# Shaping a minibinder against a nephrocystin-3-like protein

The target was a nephrocystin-3-like protein, possibly a single domain of it, from Ptychodera flava. Its site was a largely helical surface mixing hydrophobic and charged side chains.

Target sequence: MACMLCCFDQKTEDNVGSAAAEQVPAASSQRQISGNKLVQVKAESERLMLDKNYYDAIAKLEERLKLEREIHGKSTQHEDIAVTLGHLGEMYFRLENYGKAQLFLIESLDMWKRLHPDYTEYVDERLASMLTILGNVWEKQKDFEKAVKYHEEALKMKKAIEAGVATNDGRAPYLSTPGPAGSSS

Starting 64-residue minibinder: MKTLSEVIDEAIEIAKGDKDEAKEFLKEQAEKDPELKQIFNRAAELFDNDDDDDALLWLRSFLR

Backbone model:
């Protein structure tokens, strides 16, 4: 008679059952919830940057970065993470915190280089914008040699993007490419 | 001595009328400011090569 009541007491472990039910969503379900949250956080971070709410943008970008690292893996190199780091650097640049701006921009650049071993041949509008901001950080720190270096890299990349678009859409005649008289040095 | 922003704004305004005048203005400013010389000479070079849109993009990138 006493043994039947011990079996029912296993159901009274509500703390374990409740916690297990709430804590047992499949790993794919938790990733889906994190992915859906990232979409919202990403959109809000972009709105805050556009509104020039730099402090609030930084807070939201840090949340965005955390979610991206959870989704892709904390040690994983990923273009989305590199982009978010670049935005953090830009926000600190706008706040005139050039030390933190440099830290985030260099981390972003290092990630782009690891993702693309042919970095000098790689083109991306977001990378070109980040290189411009990094050049501006060096200009504000009066390192004009580094400022020129990164602005040159950004300009070269922007020109390659424009040339690639024109070439890919079919070749248009160039009215501005006839041999200019200025070539006589 | 003019600031970087002042030189850029003036050069862009001059270039609306005459890119050769903007180029000469930038070269003059480069002689006056050795720290900023590379920035101004690069813009002047872009104007000289008829890369006016690139010259303006280069100059504006330093304005934020």
């Amino acid at each position: 008679m006493a043994c039947m009541l011990c079996c029912f007491d296993q159901k009274t472990e509500d703390n374990v059952g409740s916690a297990a039910a709430e804590q047992v969503p499949a790993a794919s379900s938790q990733r889906q919830i994190s992915g859906n949250k990232l979409v919202q956080v990403k959109a809000e971070s972009e709105r805050l940057m556009l509104d020039k709410n730099y402090y609030d943008a930084i807070a939201k970008l840090e949340e965005r970065l955390k979610l991206e690292r959870e989704i892709h893996g904390k040690s994983t190199q990923h273009e989305d993470i590199a982009v978010t780091l670049g935005h953090l650097g830009e926000m600190y640049f706008r706040l005139e915190n050039y030390g933190k701006a440099q830290l985030f921009l260099i981390e972003s650049l290092d990630m782009w280089k690891r993702l693309h071993p042919d970095y000098t041949e790689y083109v991306d509008e977001r990378l070109a914008s980040m290189l411009t901001i990094l050049g501006n950080v060096w200009e504000k720190q009066k390192d004009f040699e580094k400022a020129v270096k990164y602005h040159e890299e950004a300009l070269k990349m922007k020109k390659a993007i424009e040339a690639g678009v024109a070439t890919n859409d079919g070749r248009a005649p160039y009215l501005s490419t006839p041999g200019p008289a200025g070539s006589s040095s | 001595m003019k600031t970087l922003s002042e030189v850029i704004d003036e050069a862009i305004e001059i270039a609306k009328g005459d890119k050769d005048e903007a180029k000469e203005f930038l070269k003059e400013q480069a002689e006056k400011d050795p720290e900023l010389k590379q920035i101004f000479n690069r813009a002047a070079e872009l104007f000289d090569n008829d890369d006016d849109d690139d010259a303006l993009l280069w100059l504006r990138s330093f304005l934020r």

All structures were modelled and all effects on binding were computed from them, not measured. Each step edited the best binder so far, called the current lead.

## The faces of binder helices 3 and 4

Step 1, L57E/F62A, replaced binder Leu57, which lay against target Leu155 and Lys158, and Phe62, which met target His151. With these edits, the binder was predicted to bind far less tightly. No reliable binding mode emerged, perhaps because both edits removed hydrophobic surface.

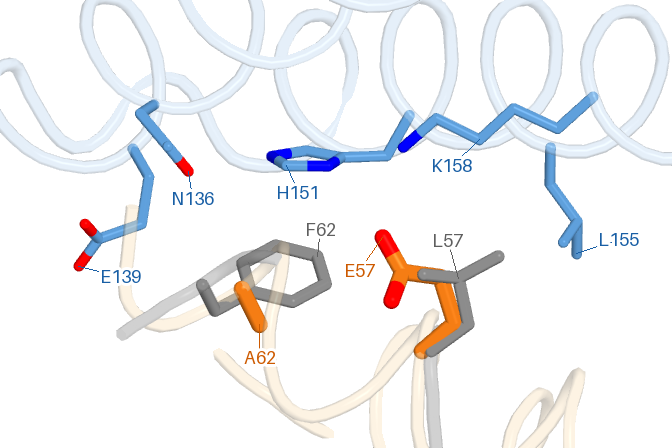
L57E/F62A overlaid on the lead's pose near target His151, Leu155 and Lys158, with old side chains gray, new ones orange and target residues blue. Throughout, dashed lines are the polar contacts of just the one model drawn; the text goes by what most predictions agree on, which may be fewer bonds.

In step 2, L36F/R42Y changed Leu36, packed against target Phe144, and Arg42, salt-bridged to target Glu152. Predicted affinity fell steeply from the current lead. The binder's placement became uncertain; either the lost charge pair or the added bulk could have been responsible.

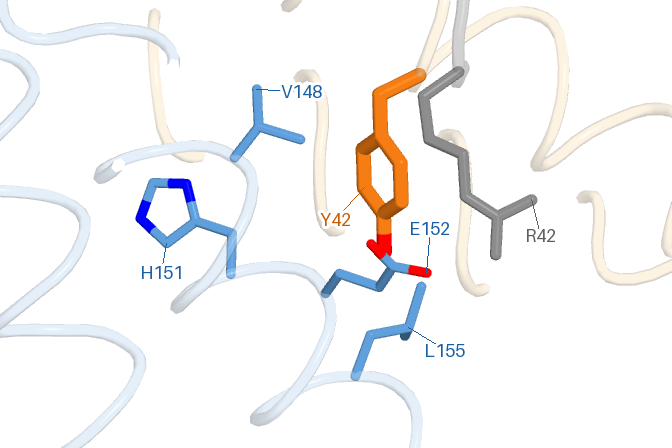
R42Y near target Val148, His151, Glu152 and Leu155.

Step 3 changed that same partner of target Glu152 alone, through R42P. The edit greatly lowered predicted affinity and left no dependable pose. Proline cannot form the salt bridge and probably also disturbed helix 3.

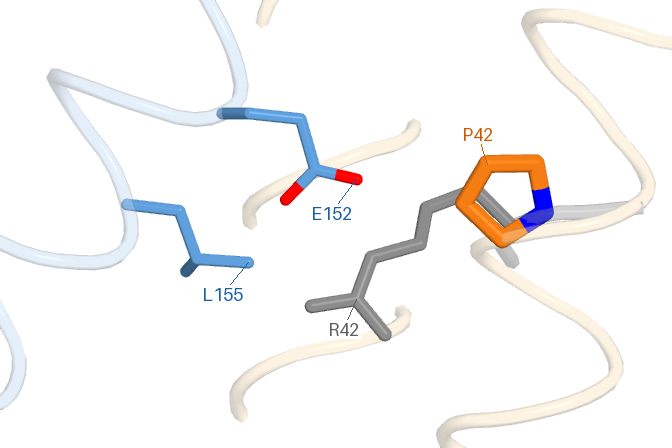
R42P overlaid on the lead's pose near target Glu152 and Leu155.

Step 4, L57Y/F62M, returned to the residues facing target Leu155, Lys158 and His151. The binder was expected to hold far less tightly, and its docking was unresolved. Both replacements offered nonpolar surface, so shape probably mattered too.

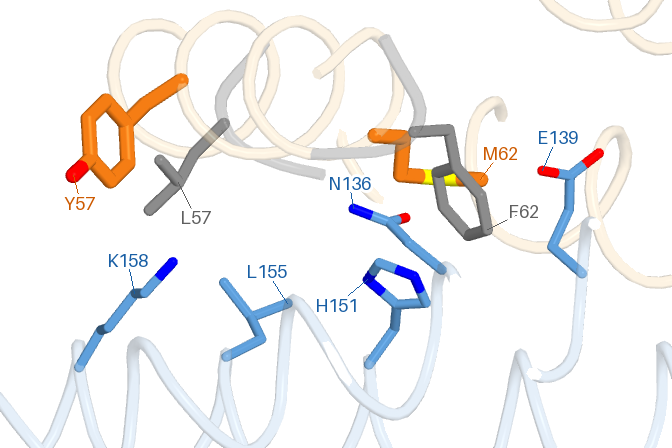
L57Y/F62M overlaid on the lead's pose near target His151, Leu155 and Lys158.

Step 5, D54S/F62L, altered Phe62 at target His151 and Asp54, which paired with target Lys159 but sat near the like-charged Glu162. Computed affinity declined sharply, with no trustworthy pose. Any relief of repulsion apparently failed to offset losing the salt bridge, the ring, or both.

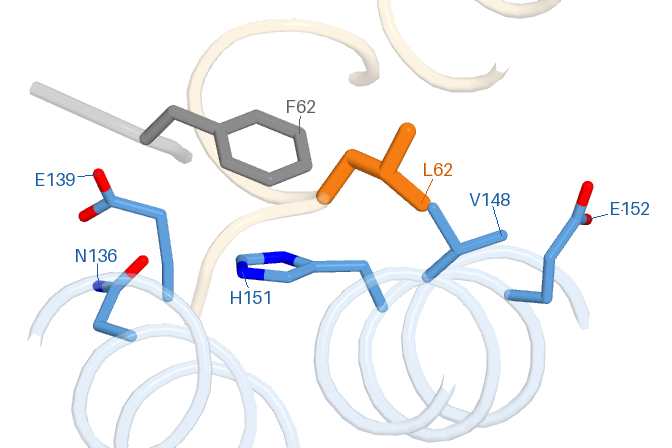
F62L overlaid on the lead's pose near target Glu139, Val148 and His151.

In step 6, I39E/L57N replaced Ile39, which grazed target Phe144 and Val148, and Leu57, beside target Leu155 and Lys158. The pair cut predicted affinity severely. The model could not settle on a complex, plausibly because polar groups now faced hydrophobic patches.

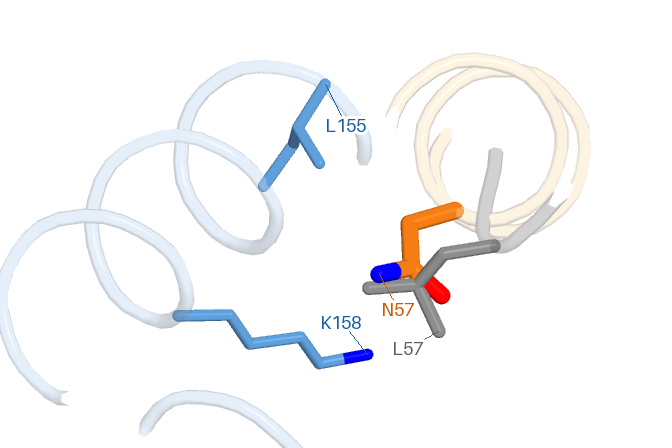
L57N overlaid on the lead's pose near target Leu155 and Lys158.

Step 7, L57I/S61G, edited Leu57 at target Leu155 and Lys158, and Ser61, which hydrogen-bonded to target His151 and, through its backbone, to Asn136. The binder was predicted to bind far more tightly and became the current lead. Ile57 kept leucine's partners, while Gly61 retained only the backbone bond. Removing a side chain may have let the helix sit closer, but neither edit was tested alone.

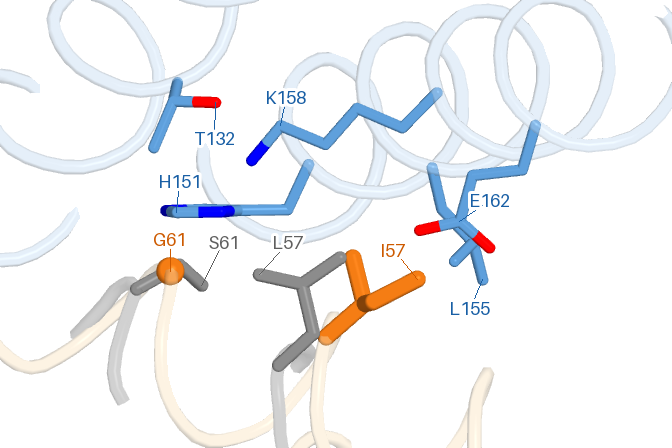
L57I/S61G near target Thr132, His151, Leu155 and Lys158.

## Helix 3 edges and the binder's C-terminal end

Step 8, E35M/R64K, changed Glu35, which in the new lead touched target Phe144 and salt-bridged to Lys142, and Arg64, which brushed target Phe93, Arg94 and Asn136. Predicted affinity declined from the current lead. Met35 still met Phe144 and Lys64 packed against Phe93, but these contacts seemingly did not repay the lost charge pair.

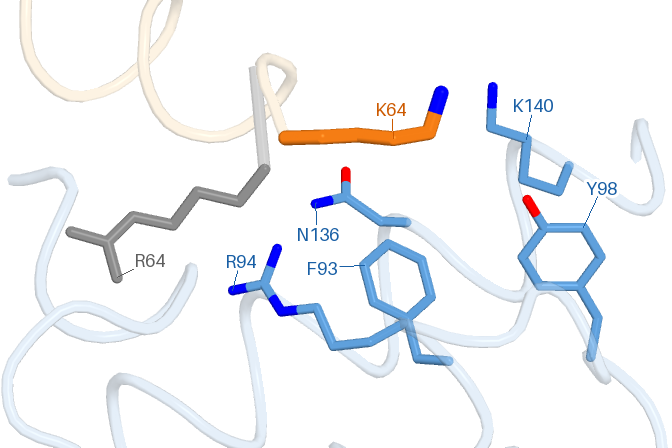
R64K near target Phe93, Arg94 and Asn136.

Step 9, E35I/G61P, replaced Glu35, at target Lys142 and Phe144, and Gly61, backbone-bonded to target Asn136. This lowered expected affinity drastically, and no credible pose remained. Isoleucine could not pair with lysine, and proline likely strained helix 4.

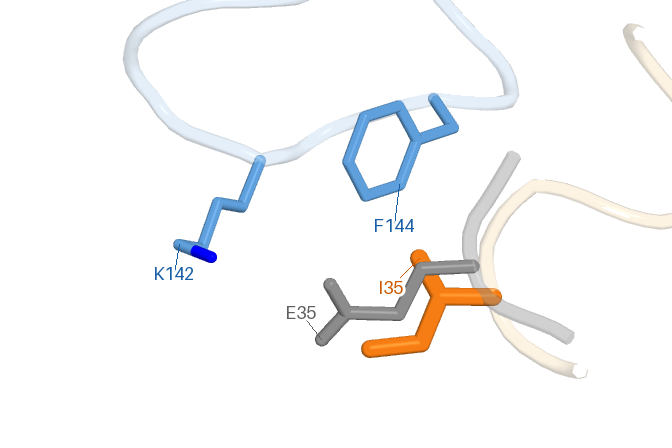
E35I overlaid on the lead's pose near target Lys142 and Phe144.

Step 10, F62Y, added just a hydroxyl to the ring resting on target His151. The binder was predicted to bind much less tightly and could not be placed reliably. This lone edit suggested a snug spot with no room or partner for a polar tip.

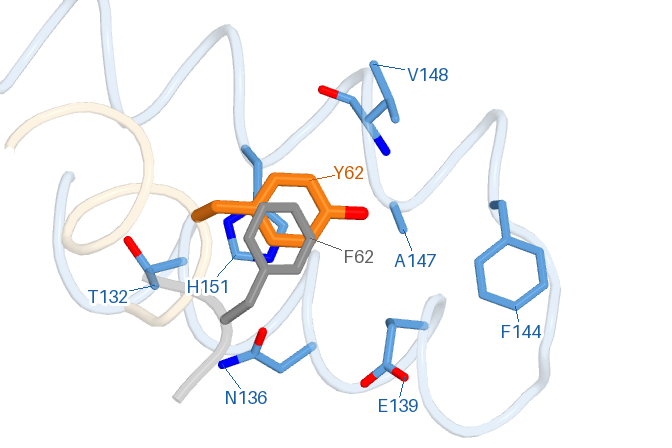
F62Y overlaid on the lead's pose near target Glu139, Phe144, Val148 and His151.

In step 11, I57V/G61K shortened Ile57, against target Leu155 and Lys158, and put a long side chain on Gly61, bonded to target Asn136. Modelled affinity dropped far below the current lead's, and the docking was uncertain. Valine may have reached too little, or lysine may have crowded a surface already bearing Lys158.

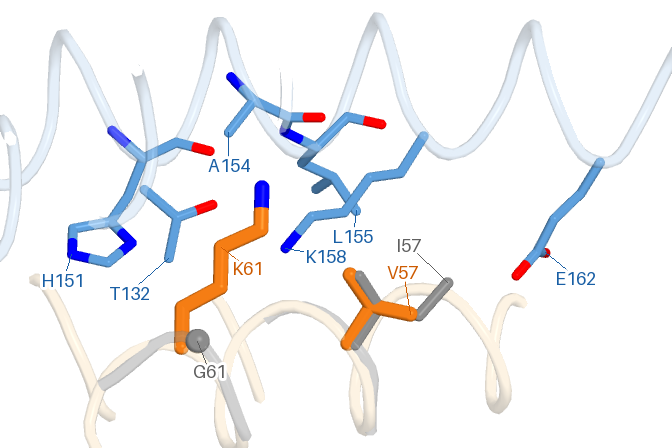
I57V/G61K overlaid on the lead's pose near target His151, Leu155 and Lys158.

Step 12, G61L, changed only the glycine bonded to target Asn136. It greatly reduced predicted affinity. Leu61 touched target Thr132, His151, Ala154, Leu155 and Lys158, yet the backbone bond vanished, as did binder Glu35's bridge to target Lys142. The added bulk probably shifted the binder: more contacts need not mean a better fit.

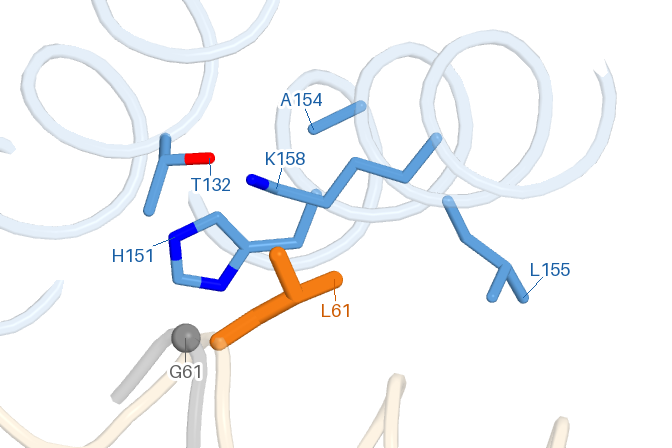
G61L among target Thr132, His151, Ala154, Leu155 and Lys158.

Step 13, L4K/Q38F, replaced helix 1's Leu4, packed on target Glu139, and Gln38, barely reaching target Val148. The binder was expected to bind far more weakly, with no convincing pose. Lysine near glutamate might seem attractive, but lost leucine packing or an oversized ring may have dominated.

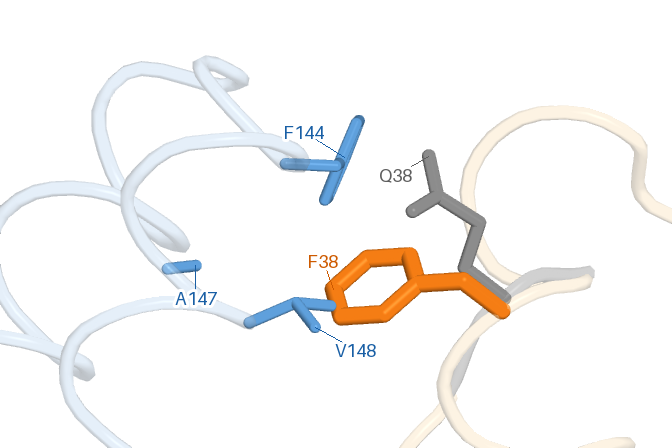
Q38F overlaid on the lead's pose near target Phe144, Ala147 and Val148.

Step 14, L46F/R64Q, edited Leu46, which skimmed target Leu155, and Arg64, loosely touching target Phe93, Arg94 and Asn136. Predicted affinity improved, and both edits entered the current lead. Phe46 packed on Leu155, while Gln64 met target Thr132 and made a backbone hydrogen bond to Asn136. Binder Trp58 also gained contact with Leu155, and Phe62 with target Glu139. Fuller packing or less positive charge near Arg94 could have helped.

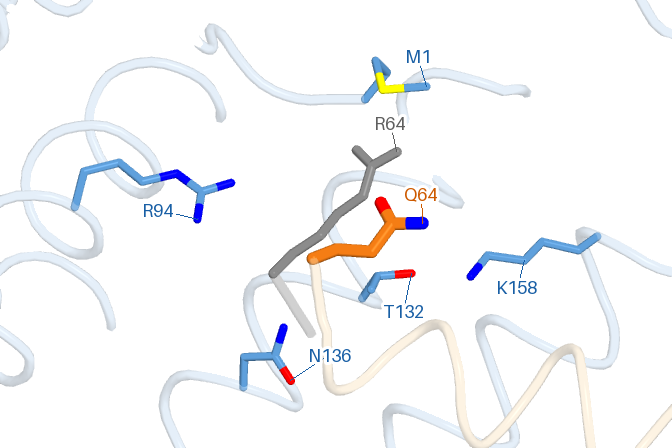
R64Q near target Arg94, Thr132 and Asn136.

Step 15, Q38L, replaced a glutamine now lightly touching target Phe144, Glu145 and Val148. The edit raised predicted affinity and was carried forward. Leu38 packed against Glu145, presumably its nonpolar stem, although binder Asp54 and Trp58 lost contact with target Leu155. Leucine's preference for helices may also have contributed.

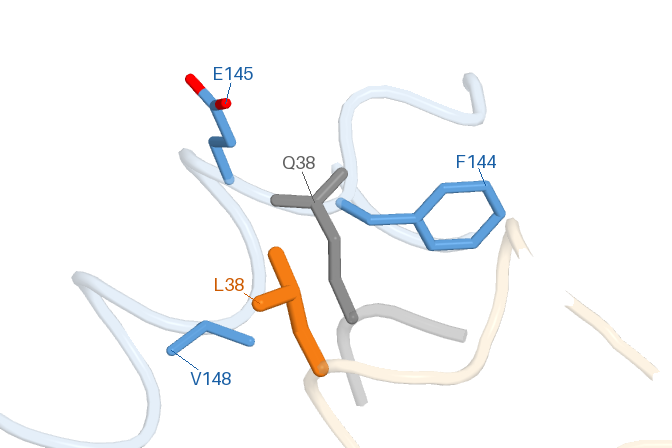
Q38L near target Phe144, Glu145 and Val148.

## Salt bridges and neighbouring packing

Step 16, R42S/F62D, changed Arg42, paired with target Glu152, and Phe62, against target Glu139 and His151. The binder was predicted to bind far less tightly, and its position was unreliable. Serine gave up the bridge, and aspartate likely brought repulsion from Glu139.

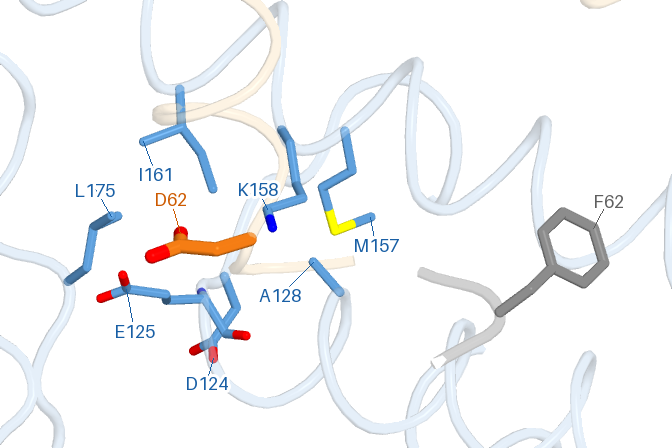
F62D overlaid on the lead's pose, with target Asp124, Glu125, Met157 and Lys158 drawn.

In step 17, D54Y/I57Y replaced Asp54, bridged to target Lys159, and Ile57, on target Leu155. Computed affinity fell steeply from the current lead. Tyr54 packed on target Leu155, Lys159 and Glu162 and hydrogen-bonded to the last, while Tyr57 met Leu155 and Lys158. Binder Ile39 and Trp58 gained packing too. The contacts did not readily explain the decline, though the salt bridge was gone.

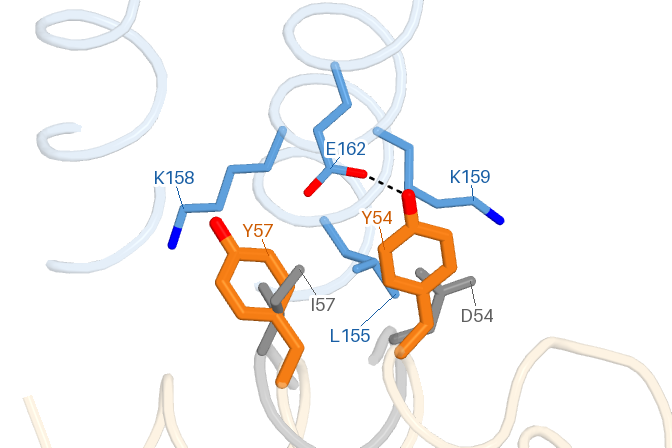
D54Y/I57Y near target Leu155, Lys158, Lys159 and Glu162.

Step 18, L4K/F62N, altered Leu4, on target Glu139, and Phe62, on Glu139 and His151. The edits sharply lowered predicted affinity and yielded no secure pose. Both exchanged hydrophobic packing for polar groups, the likely cost.

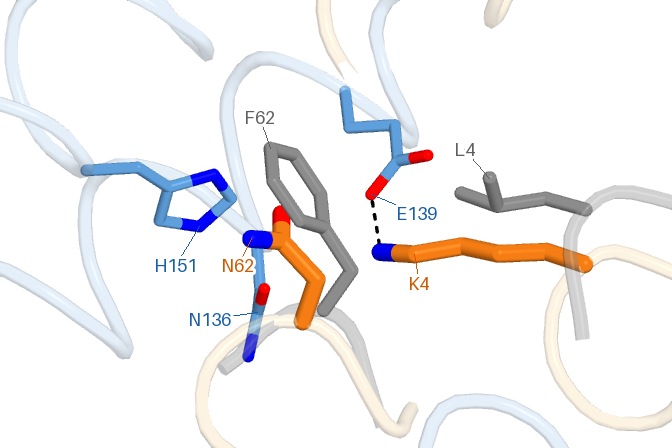
L4K/F62N near target Asn136, Glu139 and His151.

## The whole interface

The best design came from step 15 and carried Q38L/L46F/L57I/S61G/R64Q. Its interface was confidently modelled, and it was predicted to bind far more tightly than the start.

Final sequence: MKTLSEVIDEAIEIAKGDKDEAKEFLKEQAEKDPELKLIFNRAAEFFDNDDDDDALIWLRGFLQ

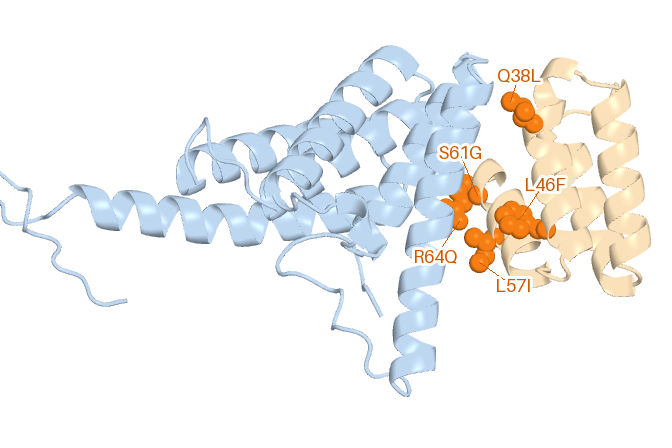
The final complex, with the target pale blue, the binder pale orange and side chains differing from the start as orange spheres.

The predictions favored a hydrophobic centre: binder Phe62 against target His151 and Glu139, Trp58 across target Val148, His151 and Glu152, and Ile57 and Phe46 on target Leu155. Binder Leu4, Leu36 and Leu38 added packing on target Glu139, Phe144 and Glu145, respectively. Trp58 was never varied, so its role rested on contacts alone.

Around that centre, they favored complementary charges: binder Glu35, Arg42 and Asp54 opposite target Lys142, Glu152 and Lys159. Near target Asn136, they favored a tiny Gly61 and a neutral Gln64, both making backbone hydrogen bonds.

They disfavored replacing Phe62, even with tyrosine, along with bulk at position 61, helical prolines, polar residues at position 57 and broken salt bridges. Many of these warnings came from paired edits; only R42P, F62Y and G61L were shown to be costly on their own in the models.